# A nanobody against an Opitutae FCP1 homology domain

The starting design was a 121-residue nanobody (VHH) set against a helix and the following loop of an FCP1 homology domain-containing protein from an Opitutae bacterium. All structures and binding outcomes here came from computation, and none was measured.

Target: MGKLVTFDFDDTLTLPIKDAEGFWVSGGSVPNEKTIATMKEISARGHEIAIVTSRICTEGSKSRINMFVMEHELPVERDTMFTNKEWKADVLEEMGSVLHFDDDKEELERIEAKGISVVEVPHPPGPRR

Starting nanobody: DVQLQESGGGSVQAGGSLTLSCTASGLVSSIFMTGWYRQAPGKERELIATITRRGVTTYKDSVQGRFIITRDNTGDNTKSTVTLQMNRLKPEDTAVYYCNTLLLGRPGSTWGQGTRVTVSS

Here is the predicted structure of the unmutated complex.
């Protein structure tokens, strides 16, 4: 029947934004409409959706993500999994994820090495120092 | 589908408390998340609190520390009640309060009529 498909949050379900002066807005983002549409199509095909993030599990991060889930009606079926700055590959394997969407190439290499299929989500370069 | 009914609204002086209820009936086992929204006169409806199936709660900054969302899972399995305990109410909390749900793998239910809360100074 359905399989577990997982998505990163930052720069996967969101995109960075720039201010009127052309500088990246720290902490600011907009929904990534393409990735959200893909998630909804996968869910409509009967697959289970979950969000997995490397963010530290804080009240602020839980609030940001859950408000985003509710506001955009994301078809998630589990509470967000926080890896607290650890690599995702072992967690995804334990969860039984078969396909993972992420923007981070180093994460994707590790995940693919576990035999989990990956999709790299493109986005504009984020803030630089 | 899921049907929602809001209740518990009323008038209270600033500093007071009210408890709102959102009773869901129908396919309640498929509810993943319940959210409380409010719409003040002349403003857009805003999401202020959520609770997930496993009890994870979130709050908008303007209500954090004053409002408490909880879910009552007692009773029959055809109904689910989510409450919003509102403490230390301020005049700016005056609004019509609505609940809505997000179902597992699909959008939530239709908006109801809401329950009015009036906070006088």
């Amino acid at each position: 029947m359905g399989k577990l498909v997982t998505f990163d949050f930052d720069d996967t379900l969101t995109l960075p934004i720039k201010d009127a002066e052309g500088f990246w807005v720290s902490g600011g983002s907009v929904p990534n409409e393409k990735t959200i549409a893909t998630m909804k199509e996968i869910s409509a095909r009967g697959h289970e959706i979950a969000i997995v993030t490397s963010r530290i599990c804080t009240e602020g991060s839980k609030s940001r993500i859950n408000m985003f889930v509710m506001e955009h009606e994301l078809p998630v079926e589990r509470d967000t999994m926080f890896t607290n700055k650890e690599w995702k590959a072992d967690v995804l394997e334990e969860m039984g994820s078969v396909l993972h969407f992420d923007d981070d190439k180093e994460e994707l290499e590790r995940i693919e090495a576990k035999g989990i299929s990956v999709v790299e989500v493109p986005h504009p370069p984020g803030p630089r120092r | 589908d899921v049907q929602l009914q809001e209740s518990g609204g009323g008038s209270v002086q600033a500093g007071g408390s009210l408890t709102l209820s959102c009773t869901a009936s129908g396919l309640v086992s498929s509810i993943f998340m319940t959210g409380w929204y409010r719409q003040a006169p002349g403003k857009e409806r805003e999401l202020i609190a959520t609770i997930t199936r496993r009890g994870v709660t979130t709050y908008k900054d303007s209500v954090q520390g004053r409002f408490i969302i909880t879910r009552d899972n007692t009773g029959d399995n055809t109904k689910s009640t989510v409450t919003l305990q509102m403490n230390r109410l301020k005049p700016e909390d005056t609004a019509v309060y609505y609940c809505n749900t997000l179902l597992l793998g699909r959008p939530g239910s239709t908006w109801g009529q809401g329950t009015r809360v009036t906070v006088s100074s």

Numbering runs sequentially along each chain, without an antibody scheme. On the helix, target M70 was surrounded by binder M33, Y37, L47, T50 and L102. Along the loop, binder F32 and L104 lay against target E77, while T52 and R54 met target D79. Each step mutated the parent, meaning the best design up to that point, and was compared with it.

## The helix face and its neighboring loop

Step 1 combined T58K and N100Y. In CDR2, T58 had rested on target S63 and N66, while N100 in CDR3 only grazed target M70. The pair was predicted to bind far worse and was dropped. No reliable pose emerged. Both new side chains were larger and may have crowded the helix, but their effects could not be separated.

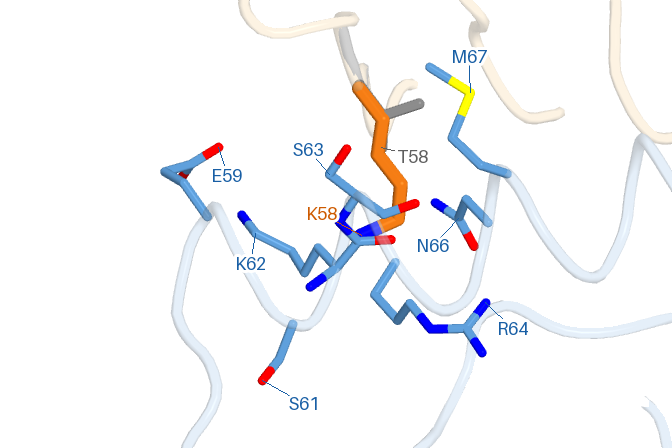
T58K laid onto the parent's pose near target S63, N66 and M67, with the old side chain gray, the new one orange and target residues blue. These views use one predicted model apiece and draw its polar contacts as dashes; the text follows the consensus of the predictions, so the two can differ.

Step 2 tried F32Y in CDR1, where the phenylalanine lay across target V76, E77 and R78. The mutation was predicted to be strongly deleterious, and the starting design remained the parent. The complex could not be modelled with confidence. Tyrosine adds only a hydroxyl, so the site may have lacked room or a polar partner for it.

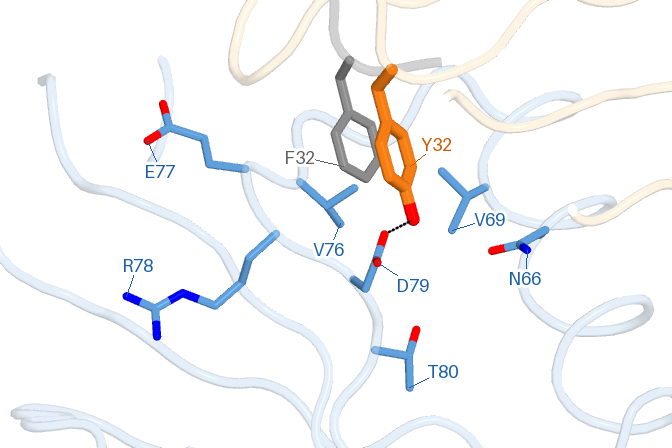
F32Y beside target V76, E77, R78 and D79.

Step 3 made T50V in CDR2, at a threonine pressed against target M70. This was a better predicted binder and became the parent. V50 touched both target M67 and M70. Elsewhere, binder R54 gained a salt bridge to target D79 and binder G105 a backbone hydrogen bond to target V76, while binder T58 left target N66. Valine keeps threonine's shape but trades its hydroxyl for a methyl, which probably suited the two methionines.

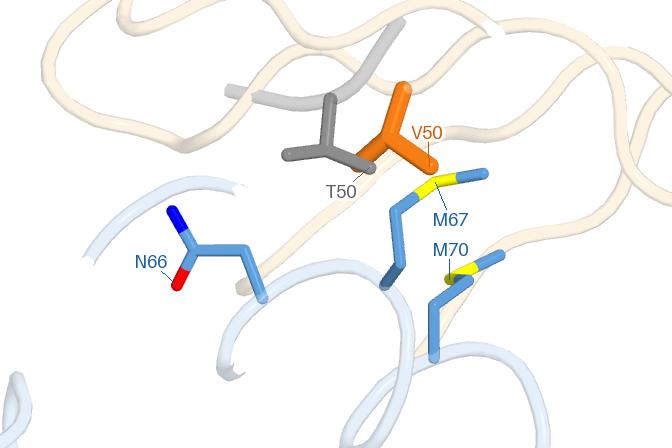
T50V with target N66, M67 and M70.

Step 4 introduced T101I at a CDR3 residue that only brushed target M70. It was predicted to be neutral and was not kept. I101 stayed just as marginal, suggesting that its extra hydrocarbon had little to cover. Binder G105 gained a backbone hydrogen bond to target S43, and binder V50 lost touch with target M67.

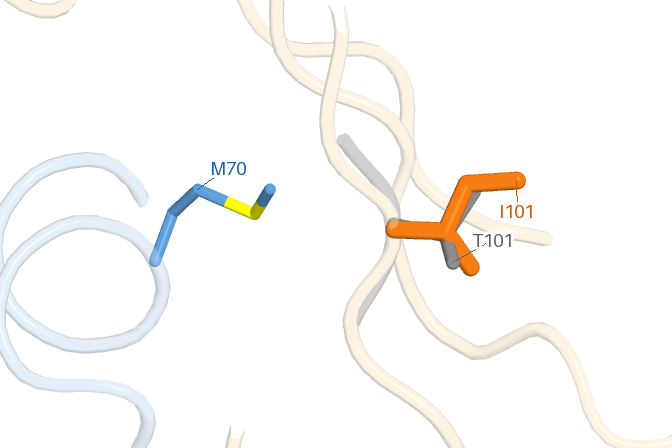
T101I near target M70.

## CDR1, CDR2 and the ends of the site

Step 5 paired G35L with R54K. G35 had scarcely reached target M70, whereas R54 lay against target D79 and formed a salt bridge with it. The variant was expected to be a much weaker binder and was discarded. It had no dependable pose. Lysine kept the charge but lacked arginine's broad hydrogen-bonding tip, and leucine needed space that glycine had not. Either could have been responsible.

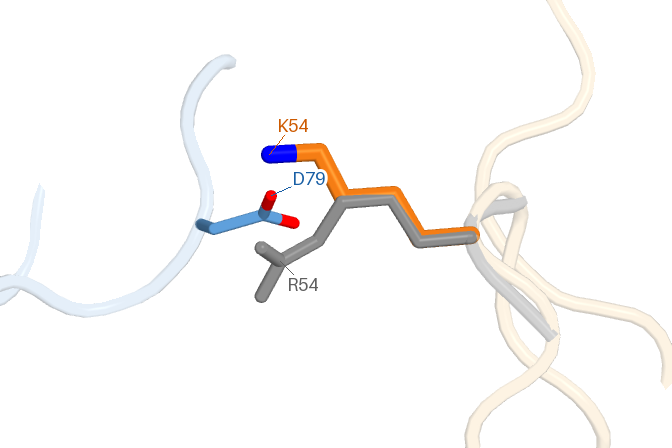
R54K laid onto the parent's pose next to target D79.

Step 6 brought in T58D and L102E. In the parent, T58 contacted target S63 and M67, and L102 covered target V69, M70 and E73. Together the mutations were expected to hurt badly, so the parent stood. No convincing complex was found. A glutamate at 102 would have put charge on nonpolar surface beside an acidic residue, a plausible penalty, although T58D may also have contributed.

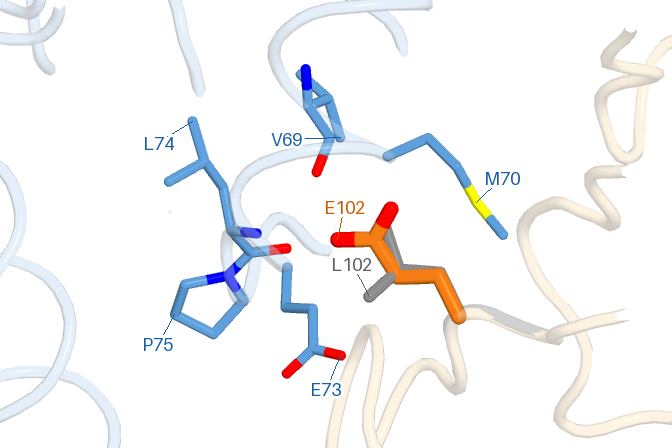
L102E laid onto the parent's pose by target V69, M70 and E73.

Step 7 tested F32L, replacing a ring that in this parent touched target V76, R78 and D79. The result was a far poorer predicted binder and was set aside. L32 contacted only target E77. Leucine was still hydrophobic, but its shorter, forked side chain apparently could not span the same stretch of loop.

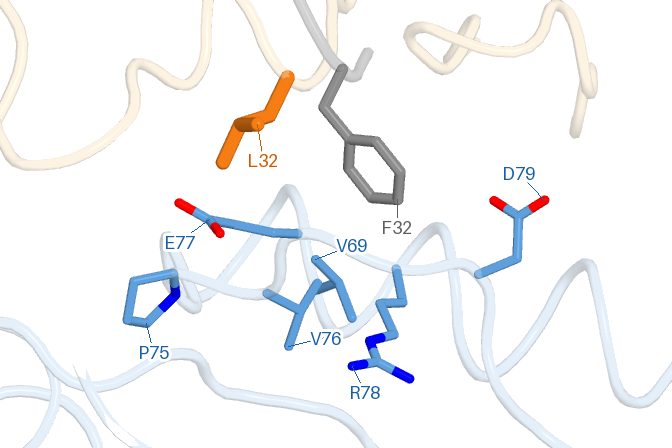
F32L against target V76, E77, R78 and D79.

Step 8 changed two residues to asparagine, G35N and R54N, replacing the glycine at the fringe of target M70 and the arginine paired with target D79. This variant was predicted to bind much worse and was not carried forward. Its placement on the target was uncertain. Asparagine could not supply the salt bridge, but as in step 5, crowding at position 35 was an equally possible cause.

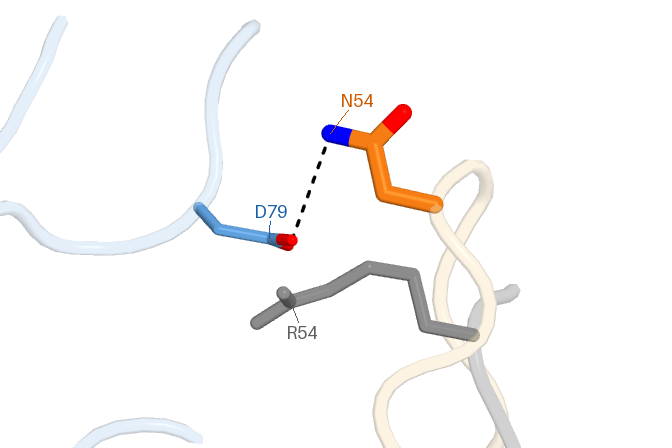
R54N near target D79.

## CDR3 and the surface around target E73

Step 9 joined L104I and S109G in CDR3. L104 had leaned on target E77, and S109 had no consistent contact. The pair was predicted to be beneficial and became the new parent. I104 stayed on target E77, while G109 came just within reach of target E73. Binder Y37 exchanged its packing on target M70 for a hydrogen bond to that residue's backbone. Binder N100 settled against target M70, and binder V50 lost target M67. Glycine's flexibility may have let CDR3 sit differently, but neither mutation was tested alone.

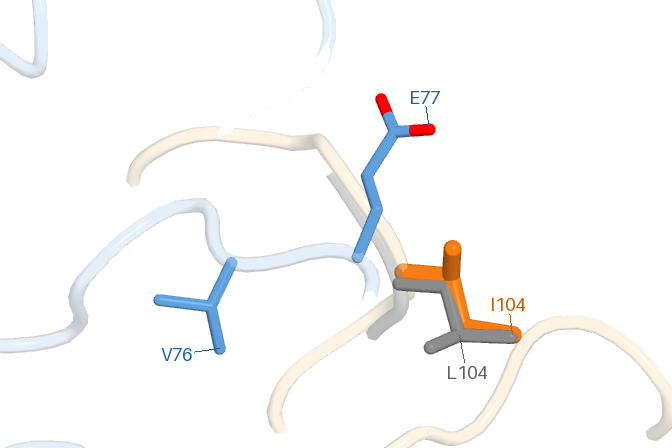
L104I beside target V76 and E77.

Step 10 combined F32M with L103V. F32 now rested on target V76 and R78, and L103 made no lasting contact. The variant was expected to be a stronger binder and took over as parent. M32 spanned target V76, E77 and R78, while V103 stayed off the target. Binder N100 and W111 each gained a hydrogen bond to target E73, though binder G105 lost its bond to target V76. Long, flexible methionine may have followed the loop better than a ring or a forked chain, but L103V could also have helped by shaping CDR3.

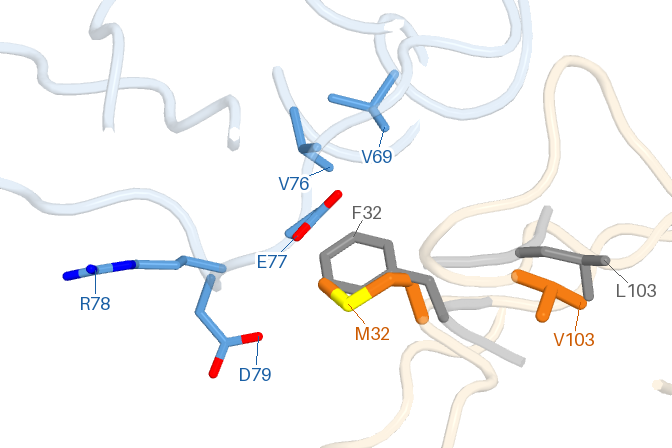
F32M and L103V, with target V76, E77, R78 and D79.

Step 11 made N100I and G108R. N100 had touched target M70 and hydrogen-bonded to target E73, which G108 only skimmed. The variant was predicted to bind about as well as the parent, which was retained. I100 lay against both target residues, and R108 formed no salt bridge. The hydrogen bonds from binder Y37 and W111 disappeared. Added nonpolar contact may have offset the lost polar bonds.

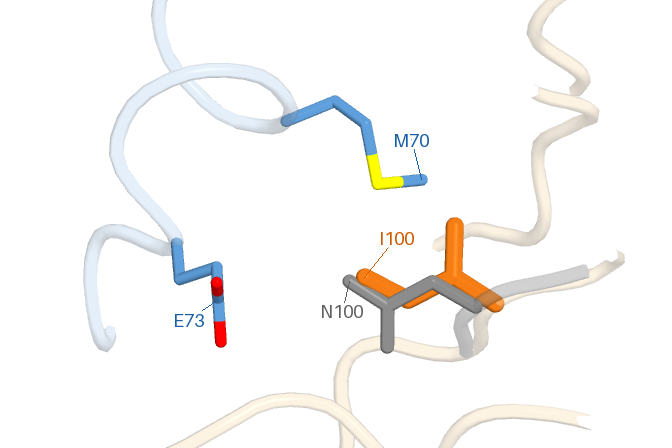
N100I with target M70 and E73.

Step 12 took N100Y on its own, again replacing the asparagine that met target M70 and E73. It was predicted to be highly deleterious and was dropped. Y100 preserved both interactions, but others gave way. Binder M32 left target R78, binder R53 lost the salt bridge it made to target D79 in the parent, and the backbone of binder G109 lost its hydrogen bond to target E73. Since isoleucine had been tolerated in step 11, the ring's bulk probably shifted the binder.

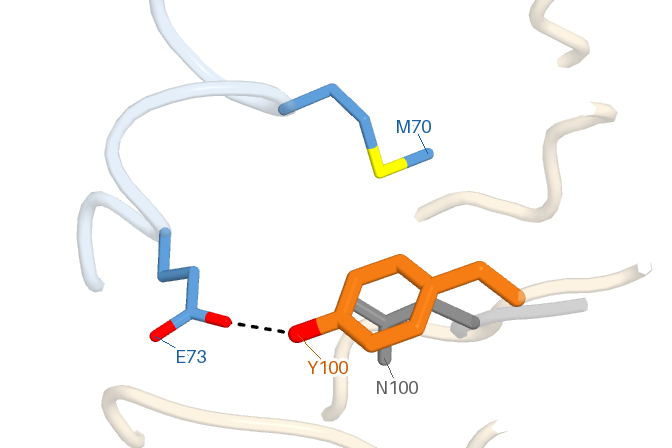
N100Y with target M70 and E73.

## The loop from target E73 to D79

Step 13 introduced M32R, where the methionine stretched along target V76, E77 and R78. The mutation was expected to hurt greatly and was not adopted. R32 touched target V76 and E77 and hydrogen-bonded to the backbones of target V76 and R78. However, binder R53 lost its salt bridge, and binder N100 lost both target M70 and E73. Accommodating a large charged tip may have pulled the rest of the interface out of register.

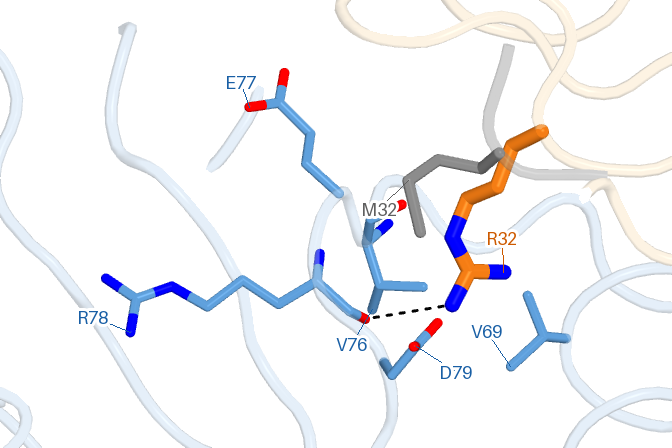
M32R along target V76, E77, R78 and D79.

Step 14 replaced two CDR3 glycines through G105H and G109N. G105 had lightly touched target E77, and the backbone of G109 had hydrogen-bonded to target E73. A much poorer predicted binder resulted, leaving the parent in place. H105 lay against target E77 and hydrogen-bonded to it, but N109 had no stable contact. Binder M32 slipped off target R78, and the Y37 hydrogen bond and R53 salt bridge were lost. One or both glycines may have permitted a backbone shape that CDR3 needed.

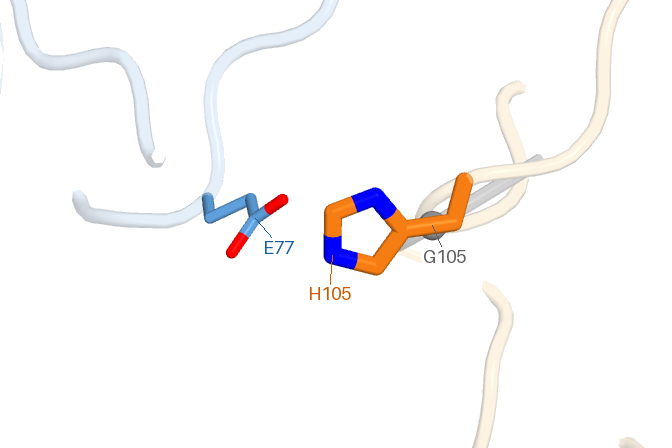
G105H next to target E77.

Step 15 tried L102I at the leucine covering target V69, M70 and E73. It was predicted to bind worse and was not kept. I102 held target M70 and E73 but missed V69. Binder G105 gained a backbone hydrogen bond to target E77, while binder N100 lost its contacts and G109 its hydrogen bond. Branching nearer the backbone probably fitted this patch less well.

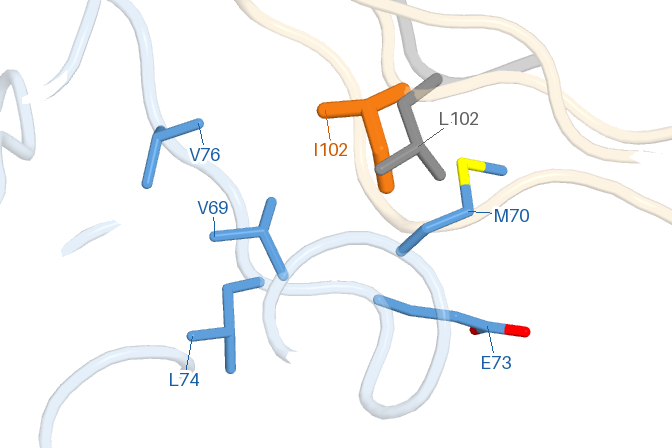
L102I among target V69, M70 and E73.

## What this target wants from a binder

The best design came from step 10 and carried F32M, T50V, L103V, L104I and S109G. It had a confidently modelled interface and was predicted to bind far better than the start.

Final nanobody: DVQLQESGGGSVQAGGSLTLSCTASGLVSSIMMTGWYRQAPGKERELIAVITRRGVTTYKDSVQGRFIITRDNTGDNTKSTVTLQMNRLKPEDTAVYYCNTLVIGRPGGTWGQGTRVTVSS

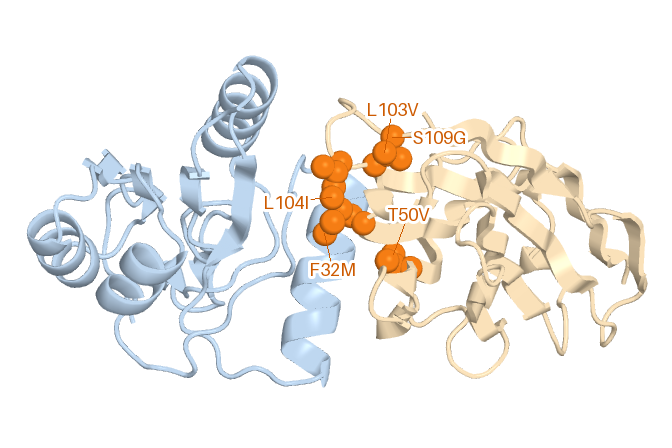
The whole final complex, with the target pale blue, the binder pale orange and side chains that differ from the start as orange spheres.

The predictions favored nonpolar cover around target M70, supplied by binder M33, Y37, L47, V50 and L102. Valine was preferred to threonine at binder position 50, and leucine to isoleucine at 102. Along target V76 to R78, they favored methionine at binder position 32 and isoleucine at 104, though each arrived with a second mutation.

Acidic residues framed this core. In the best model, target D79 paired with binder R53 and R54, and target E73 accepted hydrogen bonds from binder N100, W111 and the G109 backbone. Binder T58 met target S63 and M67.

The predictions argued against tyrosine, leucine or arginine at binder position 32, and against tyrosine at 100. Evidence from paired mutations also suggested keeping R54 and the glycines at 35, 105 and 109, and avoiding charge at 58 and 102. A new hydrogen bond was not expected to help when contacts elsewhere were lost with it.